The target is the secretion protein HlyD from Streptomyces tendae.

Target sequence: MSTLGGVDLPGLQRLTLAVGLASARGSDEDVAELVQGLDGDTATALLAALSKSWVNALELFLAAEGHPDPKTAVVDLLQAEAFDVATE

Starting binder sequence: MSFKEAILAGLELAFRLFVRIAIDALERRRPDDPRIEEVKRRLRKVDPSTRRKIVAHSDVMAGYPPAGDVDEKLDYLEELAEEVEEAARQ

Predicted complex (target, then binder):
Amino acid sequence: MSTLGGVDLPGLQRLTLAVGLASARGSDEDVAELVQGLDGDTATALLAALSKSWVNALELFLAAEGHPDPKTAVVDLLQAEAFDVATE
Amino acid sequence: MSFKEAILAGLELAFRLFVRIAIDALERRRPDDPRIEEVKRRLRKVDPSTRRKIVAHSDVMAGYPPAGDVDEKLDYLEELAEEVEEAARQ
Repeated sequence: MSTLGGVDLPGLQRLTLAVGLASARGSDEDVAELVQGLDGDTATALLAALSKSWVNALELFLAAEGHPDPKTAVVDLLQAEAFDVATE
Repeated sequence: MSFKEAILAGLELAFRLFVRIAIDALERRRPDDPRIEEVKRRLRKVDPSTRRKIVAHSDVMAGYPPAGDVDEKLDYLEELAEEVEEAARQ
């Protein structure tokens, strides 16, 4: 377990960006290397940061596509998709 | 679940959300358009394994024309539907 339990806010931001870069470059191996061995607290913090970042990106995409109320649309979209996933 | 499978599941979800957002935008611009309804039908009937093939082999957003008009975006979605249907046949 590498730098487990020692991640502060700037370190979490750097980890989140590193994971994003590896993902954008299509390197599944680099993503795995970055996240393997994280302690539970660090992994939980990464998930929280990614979930907020992801939802904000969805809001921006909806706004760019002309949706008049992106925050409400994201909730409705995620609920609809969750229903579709559960019924497939 | 392997790590690679988890990444592909995330990409599959991104594909589903992208398609839903793009089609919703077209429907707001052209309500009841039969081309839009047909491409929606083609993309909604895709099974999960076919969606995973598509996201594993391509950047789903590649070629999406963010500044394009309704017809350009619809052309893109129709091409995506054809790619998906071809993958389902393999």

All structures and outcomes here are computed rather than measured, with each effect inferred by comparing predicted interfaces.

The first design carries L11K, in helix 1 of the binder, where Leu11 makes no persistent contact with the target. Relative to the starting binder, L11K seems to favor complex formation strongly in the prediction. Lys11 does not engage the target either, although the binder's Arg20 now packs against target Glu81. That small change hardly explains so large a gain, and the effect may be indirect. The L11K design becomes the template for further mutations.

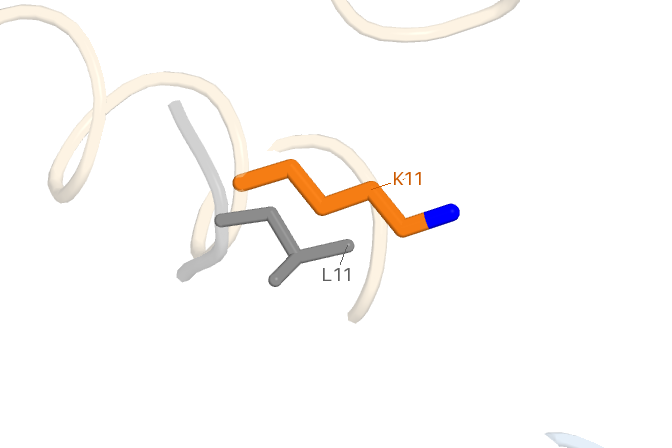
Close-up of L11K, with the old side chain gray and the new one orange; target residues would be blue, but none is near enough to draw. Here and below, any dashes link polar atoms that lie close in one sampled model; the description keeps to bonds found in a majority of the models.

Next come I21M and D24Y in helix 1, with A67F in a loop. In the template, Ile21 nestles against target Phe61, Leu62 and Leu77, Asp24 grazes target His67, and Ala67 rests on target Glu65. With the template as the baseline, the combination sharply lowers predicted affinity. Met21 trades target Leu77 for Leu58, Tyr24 lies across target His67, Ala73 and Leu77, and Phe67 finds no lasting partner. The binder's Arg28 gains target Pro68, but its Leu17 and Phe18 lose target Leu77 and Phe61, respectively. The added contacts apparently cannot pay for the disturbed hydrophobic packing, and the template stands.

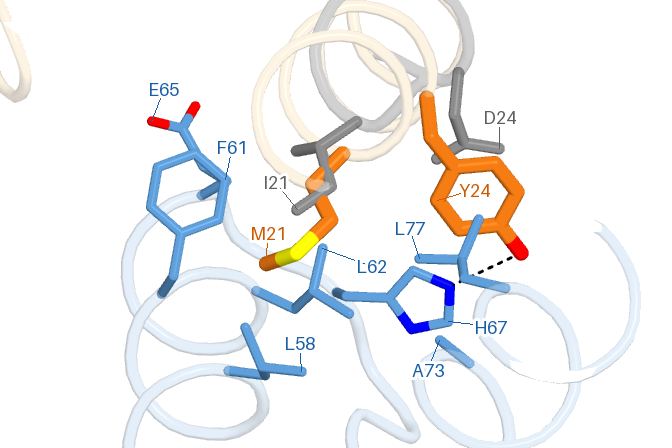
I21M and D24Y, with target Leu58, Phe61, Leu62, Glu65, His67, Ala73 and Leu77.

D24E alone lengthens the binder's acidic side chain at the fringe of target His67. The variant's predicted affinity is essentially maintained. Glu24 holds no consistent contact, while the binder's Ile21 picks up target Glu65. An extra methylene with the same charge probably matters little at such a peripheral site, and the template keeps Asp24.

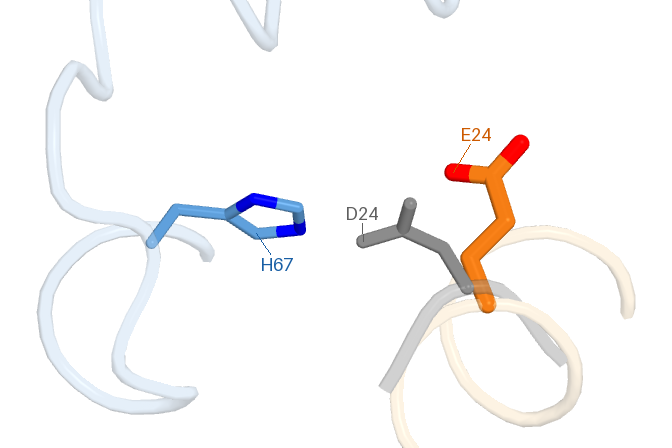
D24E beside target His67.

I7A and A22V both fall in helix 1, where Ile7 leans on target Asp28 and Ala22 has no regular partner on the target. Per the model, the pair probably boosts affinity. Ala7 only brushes target Asp28, Val22 just reaches target Phe61, and the binder's Leu17 adds target Leu58 to its packing. Drawing a bulky hydrophobe back from a carboxylate may help, as may placing more nonpolar surface near an aromatic ring, but the two effects cannot be separated here. Both mutations join the template.

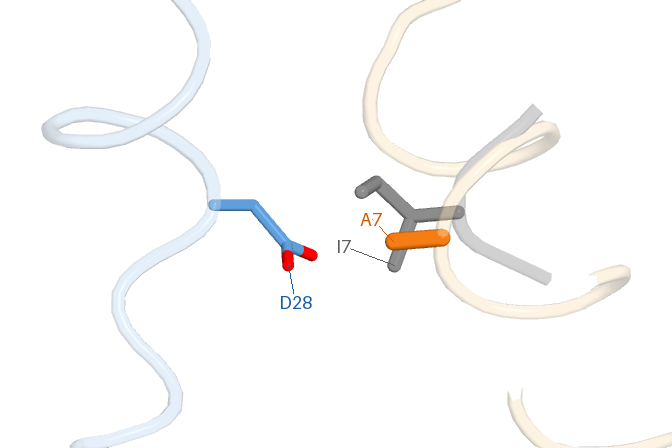
I7A beside target Asp28.

The next design combines K4L in helix 1 with R51Y in helix 3. Lys4 makes glancing contact with target Asp28, and Arg51 forms a salt bridge with target Glu88. Set against the template, this variant is predicted to bind much more weakly. Leu4 packs against target Asp28, but Tyr51 disengages. The binder's Leu13 shifts from target Trp54 to Glu81 and its Pro48 settles on target Glu88, while its Leu17 loses target Leu58 and its Arg28 loses a hydrogen bond to the backbone of target Gly66. Each mutation removes a positive charge facing an acidic residue, a plausible reason for the loss, and neither is kept.

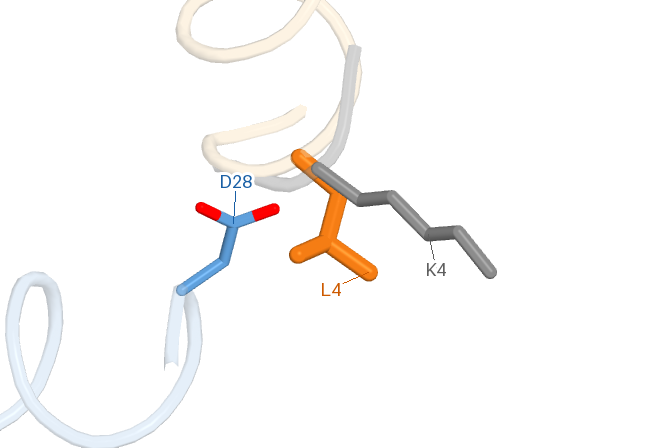
K4L beside target Asp28.

L13A and P48A put alanines into helices 1 and 3. Leu13 sits against target Trp54, whereas Pro48 only skims target Glu88. Relative to the template, the pair seems to disfavor the modelled complex strongly. Ala13 no longer reaches the target, and Ala48 skims Glu88 much as proline does. Uncovering the tryptophan is the most visible cost, though replacing a proline could also alter helix 3. The template is unchanged.

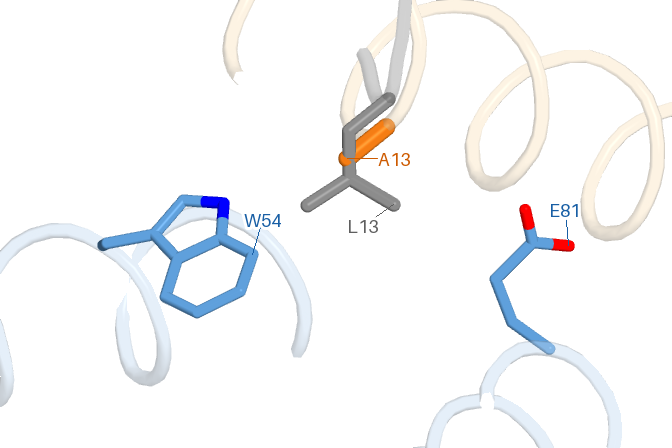
L13A with target Trp54 and Glu81.

L17H and I21V change neighboring turns of helix 1. Leu17 lies among target Trp54, Leu58, Leu77, Leu78 and Glu81, and Ile21 against target Phe61, Leu62 and Leu77. Taking the template as the baseline, the two mutations greatly lower computed affinity. His17 hydrogen-bonds to target Trp54 and Glu81 but gives up Leu78, and Val21 touches target Glu65 in place of Leu77. The binder's Arg16 and Arg20 both lose their salt bridges to target Glu81. A polar ring probably suits this greasy pocket poorly and may compete with the arginines for the carboxylate, while valine fills less space. Both mutations are dropped.

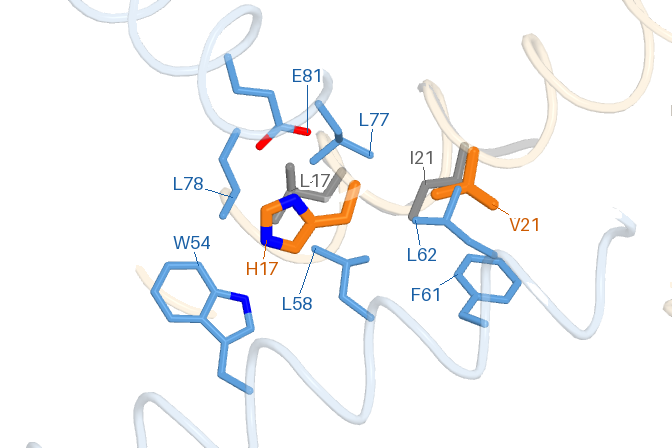
L17H and I21V, with target Trp54, Leu58, Phe61, Leu62, Leu77, Leu78 and Glu81.

I21L moves the branch point of the binder side chain that meets target Phe61, Leu62 and Leu77. The variant's predicted affinity decreases steeply. Leu21 keeps the same partners, yet packing is lost elsewhere: binder Leu13 with target Trp54, binder Leu17 with target Leu58, and binder Tyr64 with target Glu65. Since the two isomers are similarly hydrophobic, shape is the likely cause, with the β-branched isoleucine helping to seat the whole helix. Ile21 stays.

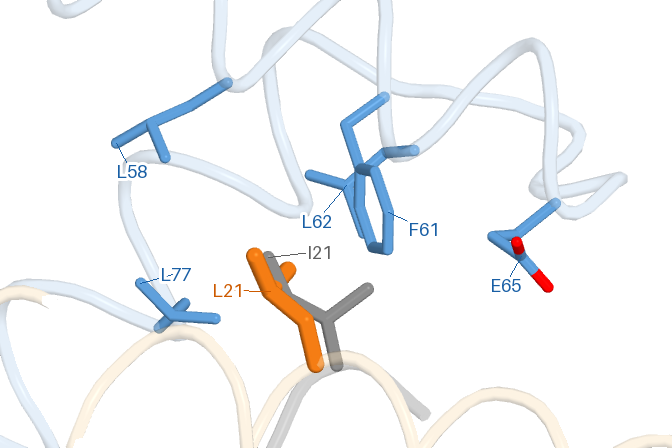
I21L with target Leu58, Phe61, Leu62, Glu65 and Leu77.

Another design brings together L13F, R28T and P48N. Leu13 contacts target Trp54, Arg28 lies on target His67 and hydrogen-bonds to the backbone of target Gly66, and Pro48 is at the edge of target Glu88. According to the model, this set probably lowers affinity by a wide margin. The binder can no longer be placed reliably on the target, so there are no new contacts to interpret. Threonine is probably too short to replace the arginine's hydrogen bond, but any of the mutations could contribute, and none is retained.

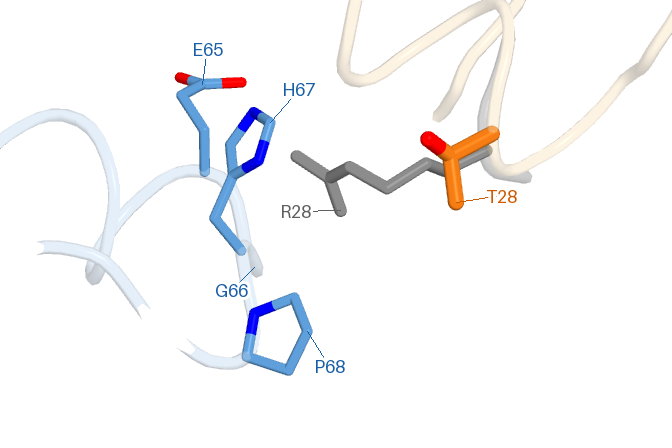
R28T with target Glu65, Gly66, His67 and Pro68.

F3Y, L13F and R16N all lie along helix 1. Phe3 touches target Ala32, Leu13 touches target Trp54, and Arg16 packs along target Glu81 while forming salt bridges with both Glu81 and Glu88. Compared with the template, the variant is expected to bind far more weakly. Tyr3 and Phe13 keep their predecessors' partners, but Asn16 scarcely reaches target Glu81. At target Glu88, the binder's Arg52 takes over from Arg51 and its Pro48 moves closer, while its Leu17 loses target Leu77. Losing the charge at position 16 is a likely cost, although the aromatic substitutions are not cleared of blame. The template stays as it is.

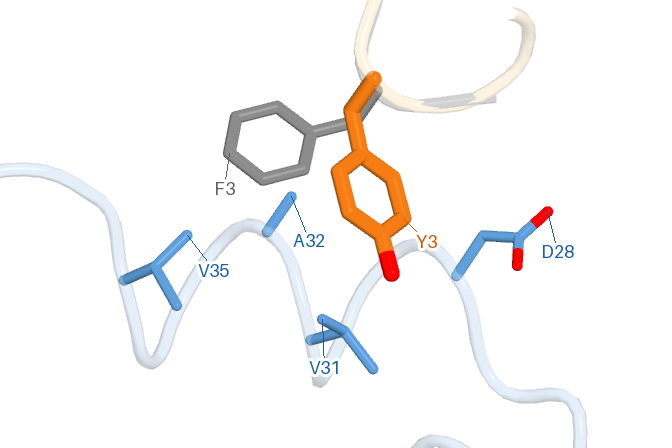
F3Y with target Asp28, Val31, Ala32 and Val35.

P66F replaces a binder loop proline that lightly touches target Glu65. Relative to the template, it seems to leave predicted complex formation unaffected. Phe66 packs against target Phe61, a reasonable aromatic pairing, but any benefit may be offset by the loss of the proline's rigidity. The template keeps Pro66.

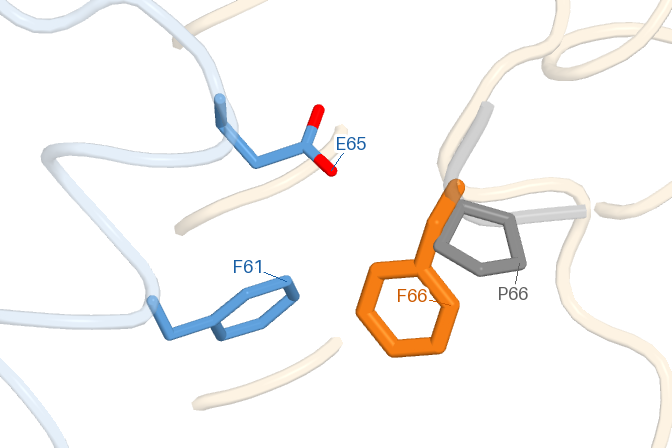
P66F with target Phe61 and Glu65.

R16K in helix 1 is paired with Y64V in the loop. Arg16 bridges target Glu81 and Glu88, and Tyr64 lies against target Phe61 and Glu65, hydrogen-bonding to the latter. Against the template baseline, the pair lowers modelled affinity substantially. Lys16 holds target Glu81 but not Glu88, and Val64 falls out of contact. The binder's Leu17 also loses target Leu58, though its Arg28 gains a hydrogen bond to the backbone of target Glu65. Lysine probably cannot span two carboxylates as a guanidinium can, and valine has neither the reach nor the hydroxyl of tyrosine. Neither mutation goes forward.

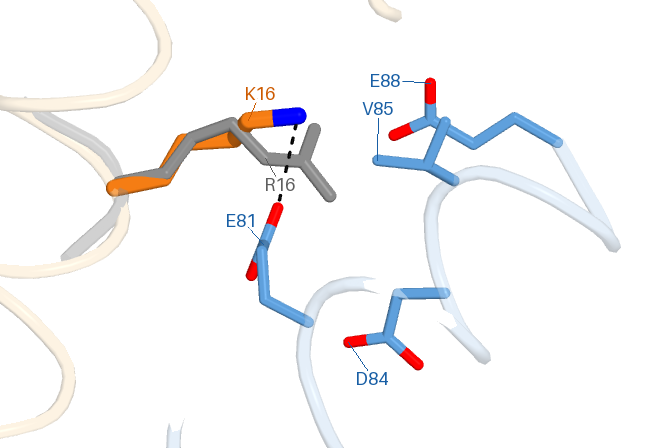
R16K with target Glu81, Asp84, Val85 and Glu88.

D24E and P66F now return together with R28M. Asp24 has no stable contact in this template, Pro66 grazes target Glu65, and Arg28, late in helix 1, engages target His67 and the backbone of Gly66. The variant's predicted affinity increases. Met28 gives up the hydrogen bond but lies against target His67 and Pro68, Phe66 meets target Phe61, and Glu24 brushes target His67. The binder's Ile21 also gains a backbone hydrogen bond with that histidine. A flexible, nonpolar methionine plausibly suits the histidine and proline rings. D24E and P66F each look neutral alone, but R28M has no such test, so the gain may depend on the combination. All three enter the template.

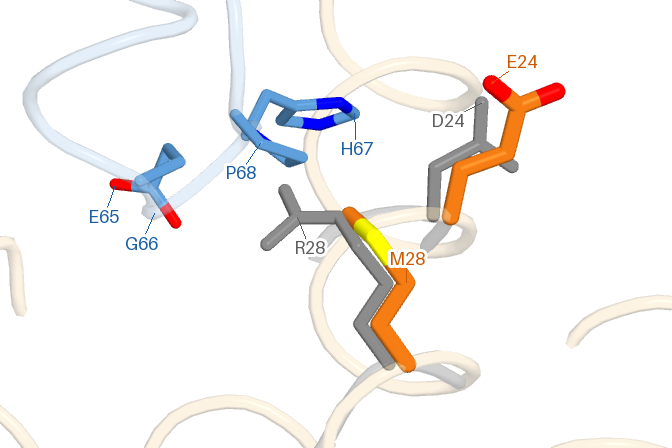
R28M and D24E, with target Glu65, Gly66, His67 and Pro68.

F3L, I36V and V70A trim hydrophobic side chains in helices 1, 2 and 4. Phe3 rests on target Ala32 and Val35, while Ile36 and Val70 make no sustained contact with the target. Per the model, the changes probably do not alter affinity. Leu3 keeps target Ala32 and lets go of Val35, which suggests that this outlying patch tolerates a smaller hydrophobe. With no clear gain, the template is retained.

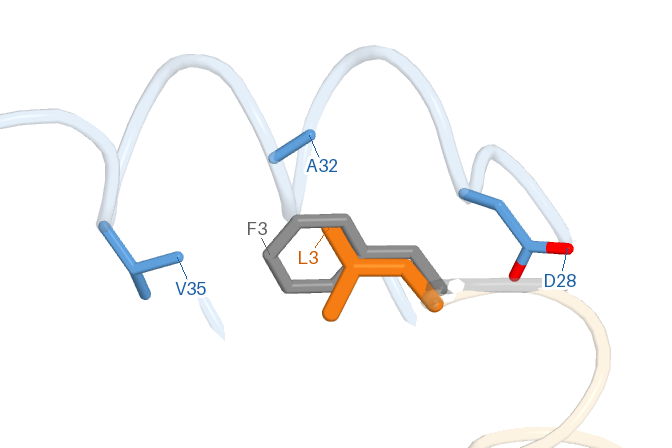
F3L with target Asp28, Ala32 and Val35.

Y64F removes just the hydroxyl from the binder's loop tyrosine, which packs against target Phe61 and Glu65 and hydrogen-bonds to Glu65. Versus the template, this variant is predicted to bind much less tightly. Phe64 makes no dependable contact at all, and the binder's Ile21 also slips off target Glu65. The hydrogen bond apparently holds the ring in place, so that removing it costs the packing too. Tyr64 stays.

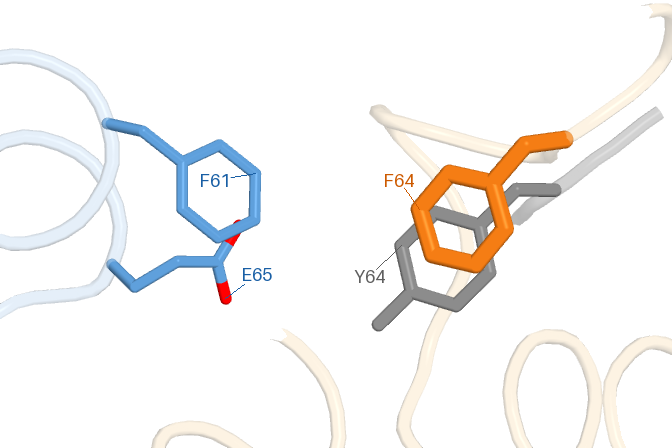
Y64F with target Phe61 and Glu65.

I23V shortens a side chain in helix 1 and E79R reverses a charge in helix 4; neither original residue engages the target. Relative to the template, the pair seems to make little difference to the predicted complex. Val23 and Arg79 also remain out of contact, which probably explains why even a charge reversal is tolerated. They are not carried forward.

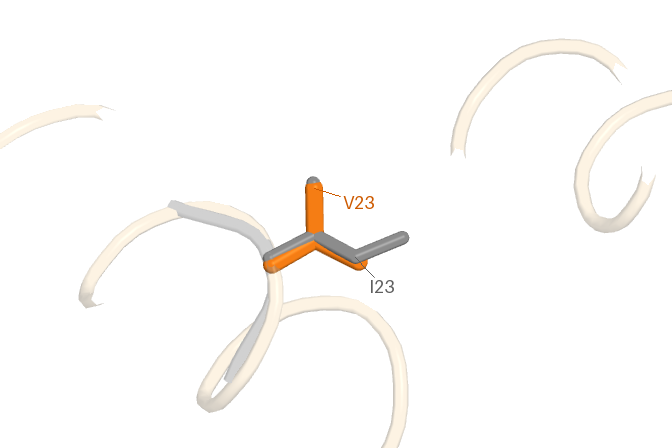
I23V, with no target residue near enough to draw.

K4E, A7I and E24R reverse two charges in helix 1 and restore the original isoleucine at position 7. Lys4 and Ala7 both skim target Asp28, and Glu24 skims target His67. With the template as the baseline, the set drastically lowers predicted affinity. No trustworthy bound arrangement emerges, so contacts cannot explain the result. Glu4 might repel target Asp28, and Arg24 might sit poorly beside target His67. Ile7 is compatible with a modelled complex in the starting binder, making it an unlikely sole cause. The template is kept.

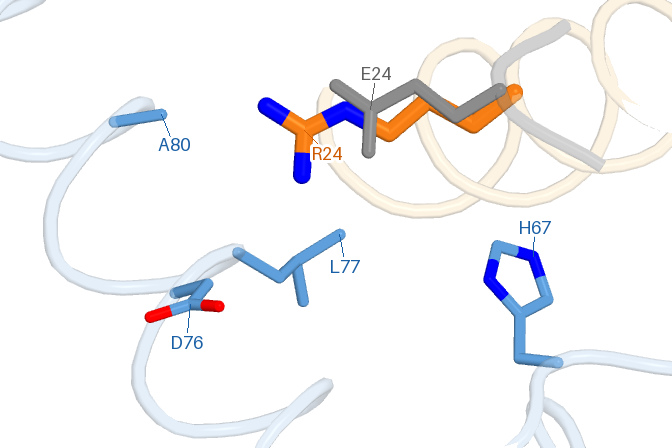
E24R with target His67, Asp76, Leu77 and Ala80.

L17I is combined with Y64F. Leu17 fills the pocket lined by target Trp54, Leu58, Leu77, Leu78 and Glu81, and Tyr64 holds target Phe61 and Glu65. The variant's computed affinity decreases markedly. Ile17 retains only target Leu77, and Phe64 has just a glancing contact with target Glu65. Y64F is already very costly alone, so the share due to L17I is uncertain, though the lost packing suggests that a β-branched residue reaches poorly into this pocket. Neither is adopted.

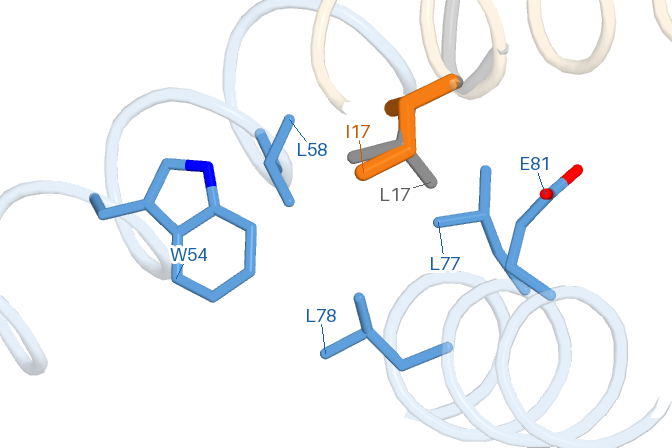
L17I with target Trp54, Leu58, Leu77, Leu78 and Glu81.

L17F comes with K73P. Leu17 occupies that same pocket beside target Trp54, and Lys73, in helix 4, forms a salt bridge with target Glu65. In the model, the pair probably lowers affinity severely. Phe17 keeps all of the leucine's partners, but Pro73 makes no contact and the binder's Tyr64 loses target Phe61. Proline removes the charge and may distort helix 4 and the nearby loop, although crowding by the larger Phe17 cannot be excluded. Both are discarded.

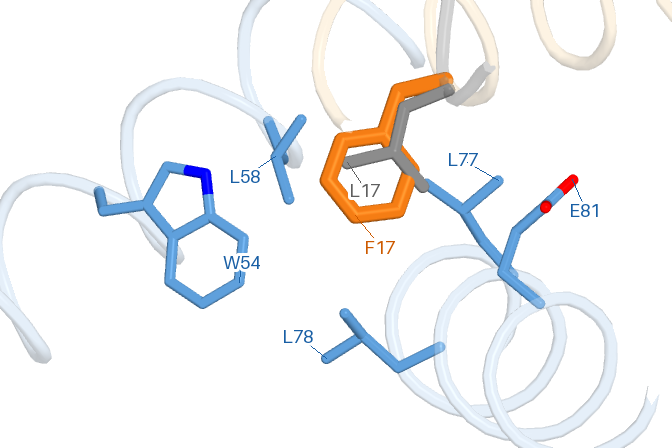
L17F with target Trp54, Leu58, Leu77, Leu78 and Glu81.

The best design overall is therefore the template carrying I7A, L11K, A22V, D24E, R28M and P66F. Its interface is modelled with confidence, and it is predicted to bind far better than the starting binder.

Final binder sequence: MSFKEAALAGKELAFRLFVRIVIEALEMRRPDDPRIEEVKRRLRKVDPSTRRKIVAHSDVMAGYPFAGDVDEKLDYLEELAEEVEEAARQ

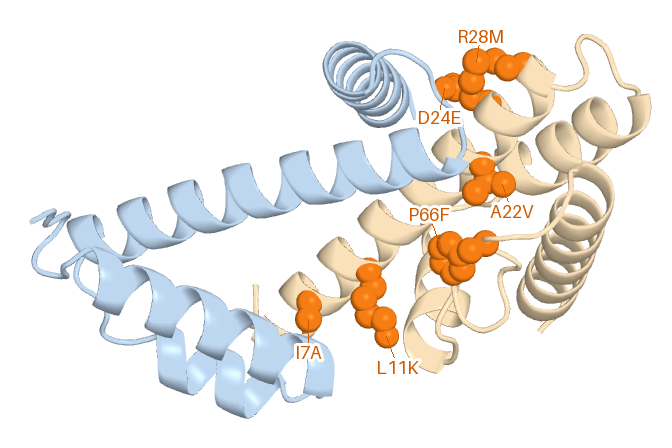
The whole final complex, with the target pale blue, the binder pale orange and the side chains that differ from the start as orange spheres.

The predictions favor a binder whose first helix lays closely fitted aliphatic side chains on the target's hydrophobic face. Binder Leu13 covers target Trp54, binder Leu17 fills the pocket among target Trp54, Leu58, Leu77 and Leu78, and binder Ile21 meets target Phe61, Leu62 and Leu77. Every design that changes one of these fares much worse, although only I21L isolates the effect. Around this core, the binder's Phe18, Val22 and Phe66 gather at target Phe61, and its Met28 offers a nonpolar surface to target His67 and Pro68.

The predictions also favor partners for the acidic residues flanking that face. The binder's Arg16, Arg20 and Arg51 pair with the target's cluster of Glu81, Asp84 and Glu88, while its Lys73 and Tyr64 hold target Glu65, with the tyrosine hydroxyl especially important. Binder positions 3, 23, 36, 70 and 79 tolerate the substitutions tried, and lysine is preferred over leucine at position 11 despite making no direct contact. What the predictions argue against is removing positive charge opposite the target's carboxylates, dropping the hydroxyl of Tyr64, and shrinking, reshaping or adding polarity to the hydrophobic core, even by a change as small as isoleucine to leucine.